User: A nanobody against this site on a PqqD family protein from Thermococcus has to fit helices that mix hydrophobic and acidic side chains, along with a strand edge and nearby loops. How does the starting design meet that surface?

The target sequence is: MEESLLFSPFYKPKIKPLHIISYSDYALCYDYSTGRIFTVNKMGELVLKYSNGSLTIKEIANYVKKDIDEEIDIEIITKDILEFIKHLSKLGLLQNDKEACE

The starting nanobody is: QVQLQESGGGLVQAGGSLRLSCAASGSTSSINAMGWYRQAPGKQRELVAVIEGFLLEFADSVKGRFTISRDNAKNTVYLQMDSLRPEDTAVYYCNAADYSEGTKNYWGQGTQVTVSS

Reply: Mostly through CDR2. Binder F54 lies against the helices and L55 beside it, while the backbones of F54 and L56 hydrogen-bond to those of target N41 and T39, respectively. Framework T67 touches target D25. Numbering runs sequentially along each chain, without an antibody scheme. All structures are computed, and each replacement's effect is inferred from the predicted interface rather than measured.

User: Binder F54 contacts target N41, M43, G44, V47, D80, I81 and F84. With the starting design as the baseline, does F54N lose or gain affinity?

Reply: It loses a great deal of predicted affinity, and the variant has no reliable placement on the target. A small polar amide is probably a poor substitute for a phenyl ring in this largely hydrophobic pocket.

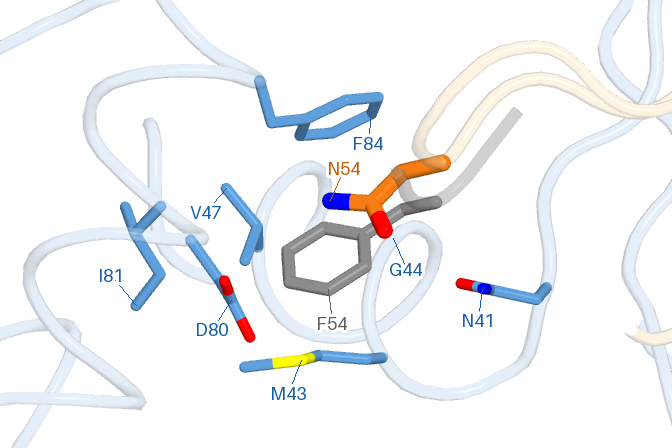
F54N, with the old side chain gray, the new one orange, and target residues including M43, V47 and F84 blue. These views use one predicted model apiece and draw its polar contacts as dashes; the description keeps to bonds found in a majority of the models.

User: Binder L55 touches target F84 and H87, and L56 lies along target T39, V40 and N41. Does L55G+L56I retain, exceed or fall short of the baseline's binding?

Reply: It falls far short in the prediction, with no dependable pose. Glycine removes a side chain and loosens the loop, while isoleucine branches next to the backbone. Either could be responsible.

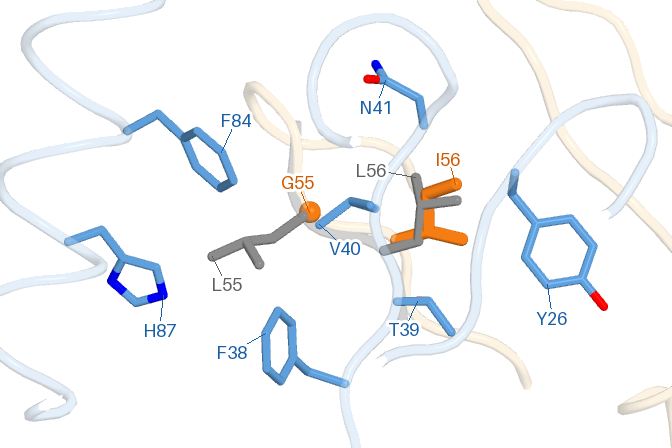
L55G+L56I beside target T39, V40, F84 and H87.

User: Binder F58, also in CDR2, makes no consistent target contact. Does F58L improve complementarity?

Reply: Yes, predicted binding improves, and this variant becomes the baseline. L58 rests against target Y26, suggesting that the smaller hydrophobic side chain fits beside that loop tyrosine more easily than the ring does.

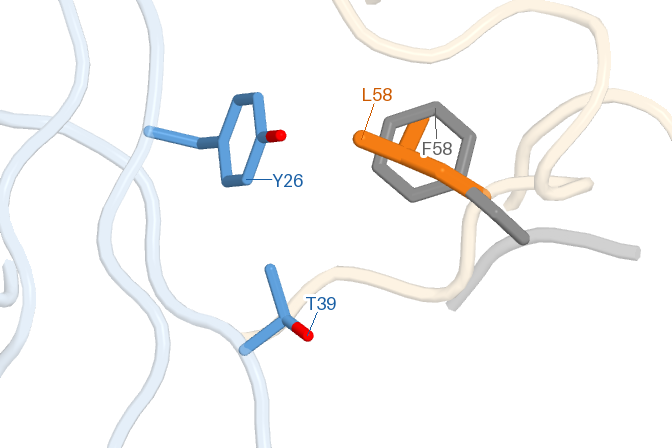
F58L with target Y26 and T39.

User: In this baseline, binder L55 touches target F38, F84 and H87. Does L55I lose or gain affinity?

Reply: Neither, as modelled, so the baseline keeps leucine. I55 still meets target F84 and H87, though not F38. An aliphatic side chain of the same size appears to do much the same job.

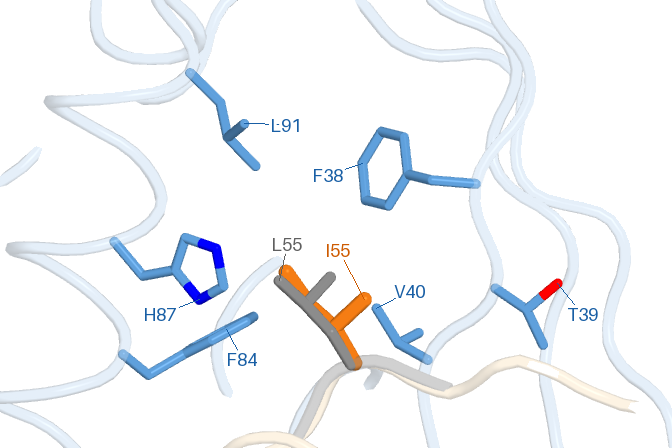
L55I near target F38, F84, H87 and L91.

User: Binder E52, in CDR2, leans on target H87. Does E52V retain, exceed or fall short of the baseline?

Reply: Its predicted binding falls far short, and its position on the target is uncertain. Glutamate may offer reach and polarity that suit the histidine, or it may support the loop's shape.

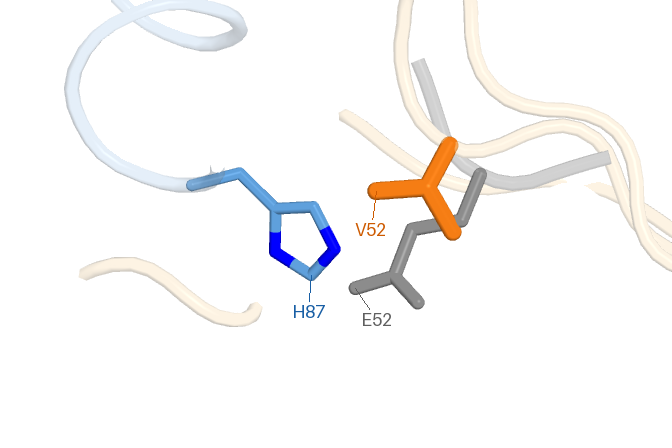
E52V next to target H87.

User: Does F54M improve the fit where the binder's ring sits among target M43, V47, I81 and F84?

Reply: No, predicted binding worsens. M54 keeps the backbone hydrogen bond and most of the pocket contacts, losing only the packing against target N41. Methionine is hydrophobic, but its flexible chain probably fills the space less well than a flat ring.

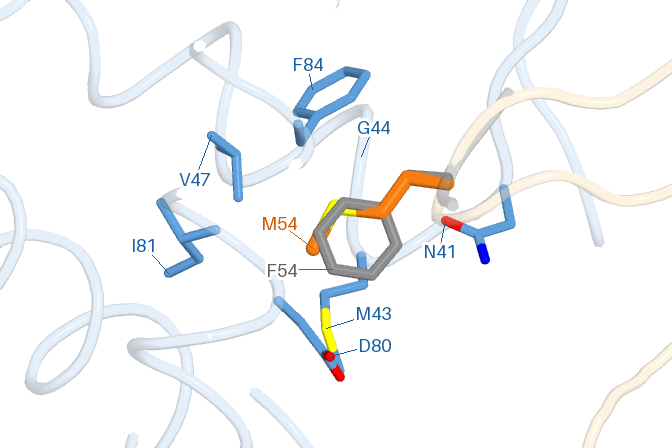
F54M among target N41, M43, V47, I81 and F84.

User: F54V+L56T replaces the binder residues whose backbones pair with target N41 and T39. Is affinity lost or gained?

Reply: A large loss is predicted, and no trustworthy complex emerges. Valine may be too short for the pocket, and threonine offers less hydrophobic surface than leucine, but their effects cannot be separated.

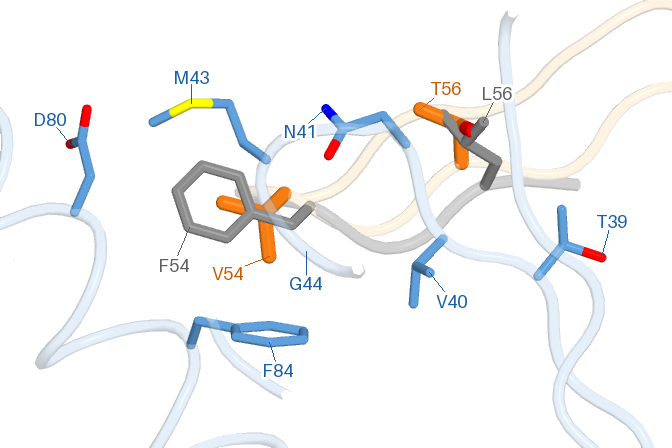
F54V+L56T laid onto the earlier design's pose, with target T39, N41, M43 and F84.

User: Binder G53 only grazes target N41, next to F54 in its pocket. Does G53N+F54Y match, exceed or fall short of the baseline?

Reply: It falls far short in predicted binding, without a credible pose. Tyrosine's hydroxyl may be hard to bury, or asparagine may crowd the loop. Neither replacement can be blamed individually.

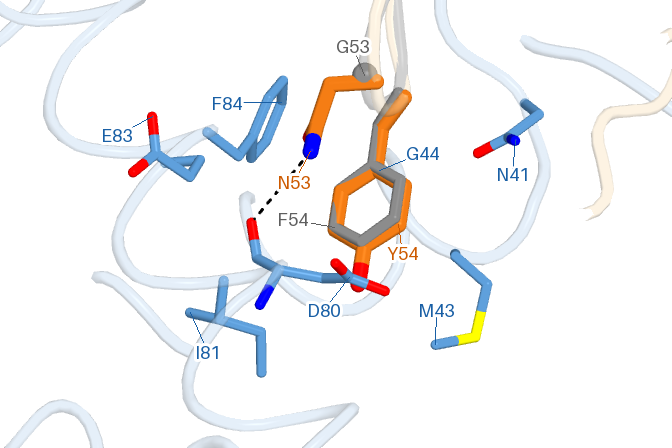
G53N+F54Y with target N41, D80, E83 and F84.

User: Binder L55 meets target F38, F84 and H87, while L56 follows target T39 to N41. Does L55Y+L56K improve complementarity?

Reply: No, modelled binding becomes much worse, and the contacts are too uncertain to read. A bulky ring and a positive charge replace compact leucines, so crowding, the cost of burying charge, or both could contribute.

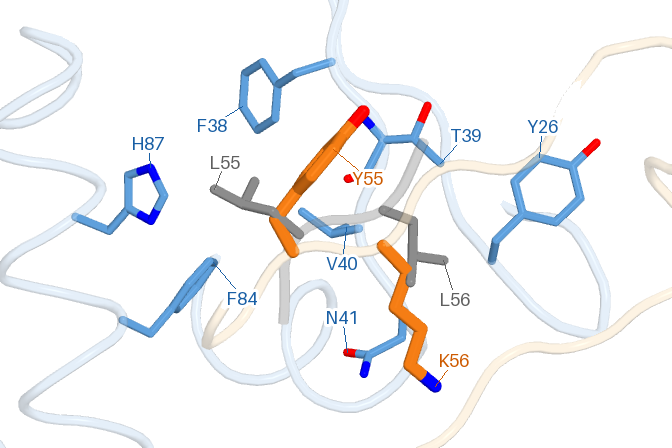
L55Y+L56K overlaid on the earlier design's pose, near target F38, T39, F84 and H87.

User: At those same leucines, does L55H+L56I lose or gain affinity?

Reply: It loses heavily in the prediction and finds no convincing placement. Histidine may be too polar beside the target's phenylalanines. However, L56I is also in the earlier glycine variant and could contribute to both losses.

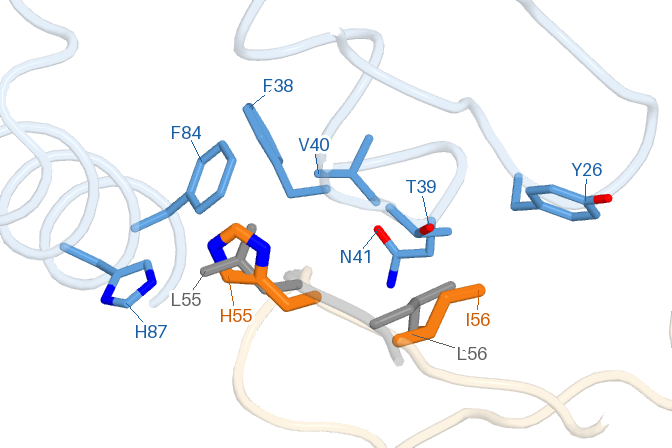
L55H+L56I alongside target F38, V40, F84 and H87.

User: F54D puts a carboxylate where the binder's ring touches target V47, D80 and I81. Does it retain, exceed or fall short of baseline binding?

Reply: It is predicted to fall far short, with no well-defined complex. Aspartate probably gives up hydrophobic packing while bringing a negative charge close to target D80.

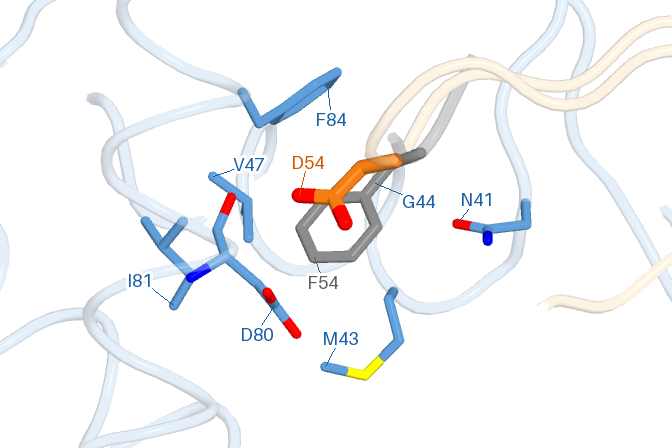
F54D placed on the earlier design's pose, among target M43, V47, D80 and F84.

User: Binder I51 and G53, both in CDR2, each just brush target N41. Does I51L+G53S improve the interface?

Reply: Yes, predicted binding improves, and both replacements join F58L in the baseline. L51 still hardly reaches target N41, but S53 now touches target H87. Elsewhere, binder L55 gains target L91, binder L56 trades packing on target N41 for Y26, and framework N72 hydrogen-bonds to target D80. The loop seems to settle differently, though neither replacement can take sole credit.

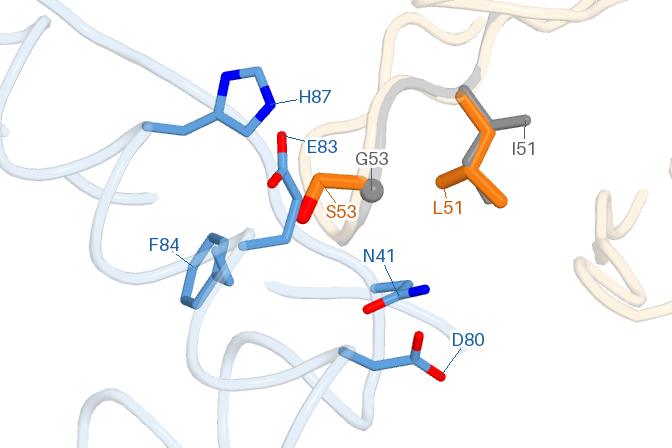
I51L+G53S with target N41, D80, F84 and H87.

User: Binder L56 now contacts target Y26, T39 and V40. Does L56F lose or gain affinity?

Reply: It loses much of its predicted affinity. F56 keeps those contacts and the backbone bond, and even adds target N41. But binder L55 loses target L91, binder L58 loses target Y26, and framework T67 loses a hydrogen bond to target D25. The larger ring apparently fits at its neighbours' expense.

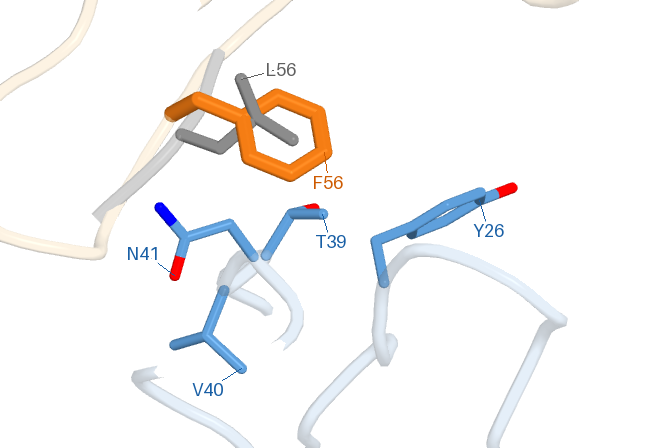
L56F against target Y26, T39, V40 and N41.

User: Binder F54 still occupies the pocket around target M43, V47 and F84. Does F54T retain, exceed or fall short of the baseline?

Reply: Computed binding falls far short, leaving the pose unresolved. Threonine is short and partly polar, so it probably leaves much of the pocket unfilled.

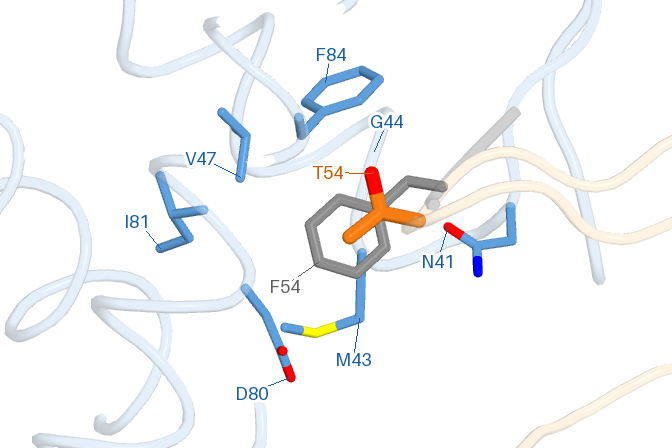
F54T set on the earlier design's pose, with target M43, V47, I81 and F84.

User: Does F54E improve complementarity in that same pocket?

Reply: No, predicted binding worsens sharply, with no reliable arrangement of the partners. Glutamate reaches farther than aspartate but presumably faces the same cost of burying a charge near target D80.

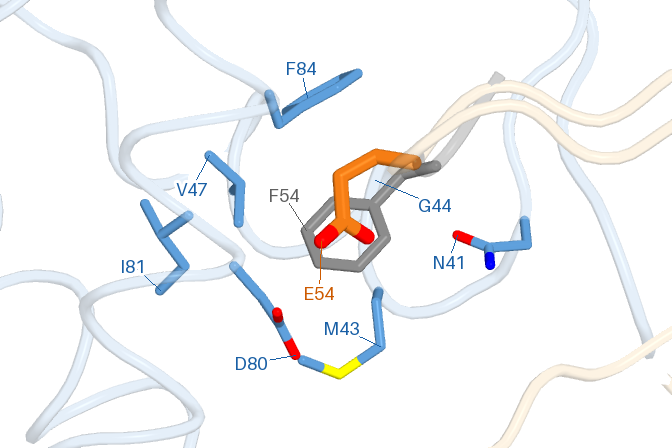
F54E superimposed on the earlier design's pose, near target M43, D80, I81 and F84.

User: Binder E52 touches target H87, and binder L58 touches target Y26. Does E52R+L58D lose or gain affinity?

Reply: The predicted loss is large, and no placement is dependable. Reversing the charge at 52 could disturb the loop or its histidine contact, while aspartate at 58 removes hydrophobic surface. Their shares are unknown.

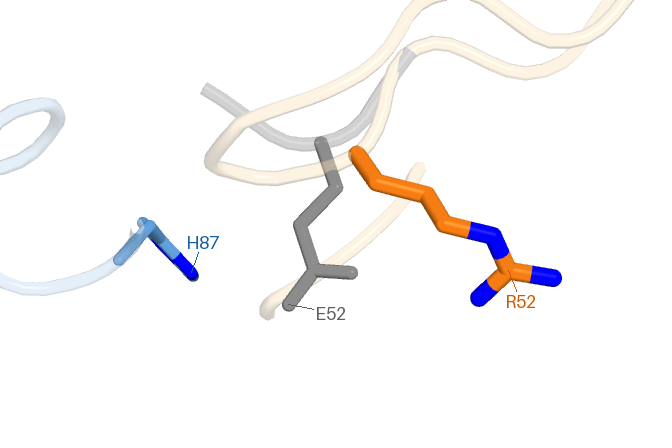
E52R from this variant, laid onto the earlier design's pose beside target H87.

User: Does L58K alone, at that contact with target Y26, retain, exceed or fall short of the baseline?

Reply: It falls far short in predicted binding, and the pose is uncertain. Lysine can sit favorably against aromatic rings, but this position appears to prefer a compact, uncharged side chain.

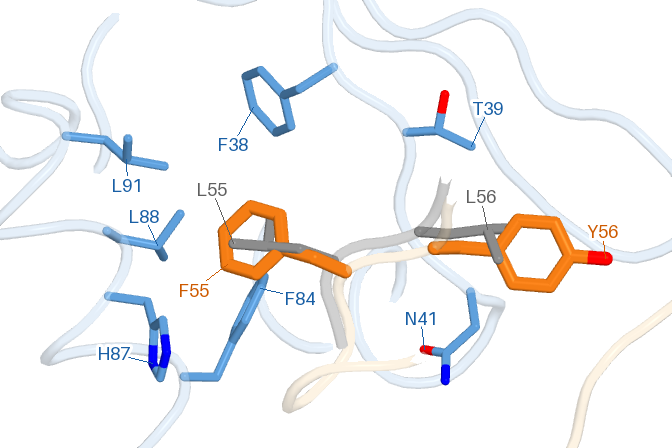
L58K mapped onto the earlier design's pose, with target D25 and Y26.

User: Binder L56 and L58 both touch target Y26, and L56 also meets target T39 and V40. Does L56I+L58I improve complementarity?

Reply: No, predicted binding worsens. I56 keeps its backbone bond and its contacts with target T39 and V40 but exchanges Y26 for N41, and I58 has no lasting contact. Binder S53 gains target F84, while binder L55 loses target L91. Branching closer to the backbone may keep these side chains from reaching the tyrosine, though neither replacement is isolated.

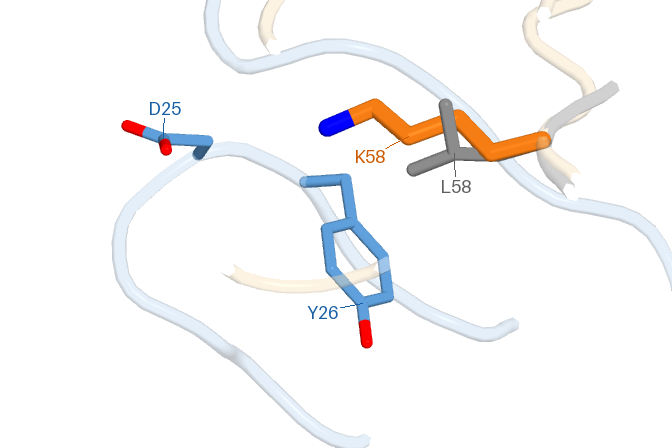
L56I+L58I with target Y26, T39, V40 and N41.

User: Which design is best overall?

Reply: Before that, a correction is needed: the variant L55F+L56Y belongs between E52R+L58D and L58K, and the last two close-ups above show L55F+L56Y and L58K, respectively. In that baseline, binder L55 touches target F38, F84, H87 and L91, and binder L56 touches target Y26, T39 and V40. L55F+L56Y falls far short in predicted binding. Both rings keep those contacts, F55 adds target V40, and binder K74 forms a salt bridge with target D80, but binder L58 loses target Y26 and binder N72 loses its hydrogen bond to D80. As with L56F, extra bulk probably displaces the neighbours. The baseline stays unchanged through this variant, L58K and L56I+L58I.

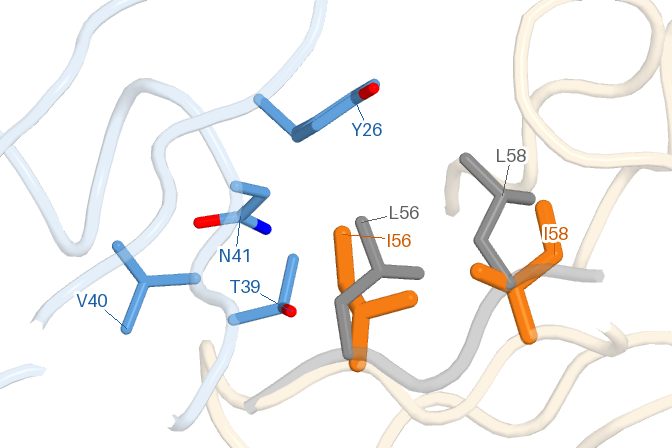
L56I+L58I beside target Y26, T39, V40 and N41.

User: What is the resulting design?

Reply: The best carries I51L+G53S+F58L, with a confidently modelled interface and far better predicted binding than the start. Its sequence is: QVQLQESGGGLVQAGGSLRLSCAASGSTSSINAMGWYRQAPGKQRELVAVLESFLLELADSVKGRFTISRDNAKNTVYLQMDSLRPEDTAVYYCNAADYSEGTKNYWGQGTQVTVSS

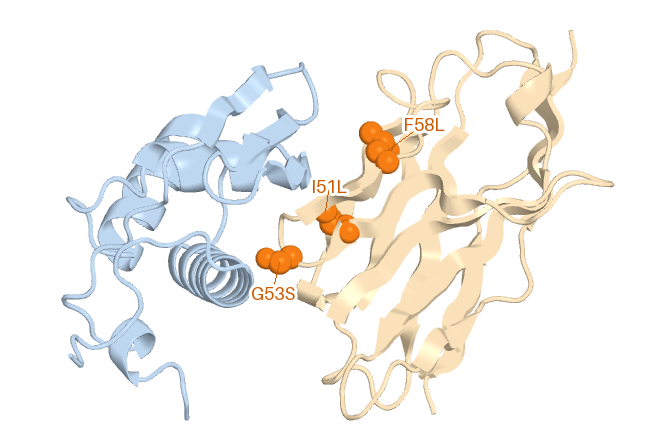
The whole final complex, with the target pale blue, the binder pale orange and the side chains that differ from the start as orange spheres.

User: What does this target want from a binder?

Reply: The predictions favor phenylalanine at binder position 54, filling the pocket around target M43, V47, I81 and F84, with backbone bonds from positions 54 and 56 to target N41 and T39. They favor medium-sized aliphatic side chains alongside: leucine at 55, where isoleucine is also tolerated, and leucines at 56 and 58 against target Y26. Binder E52 and S53, the latter introduced with L51, meet target H87. From the framework, K63 touches target Y26, while T67 and N72 hydrogen-bond to target D25 and D80.

They disfavor small, polar or charged residues at 54, valine at 52, aromatic bulk at 56 and charge at 58. An added contact is a poor trade when it comes with the loss of those around it.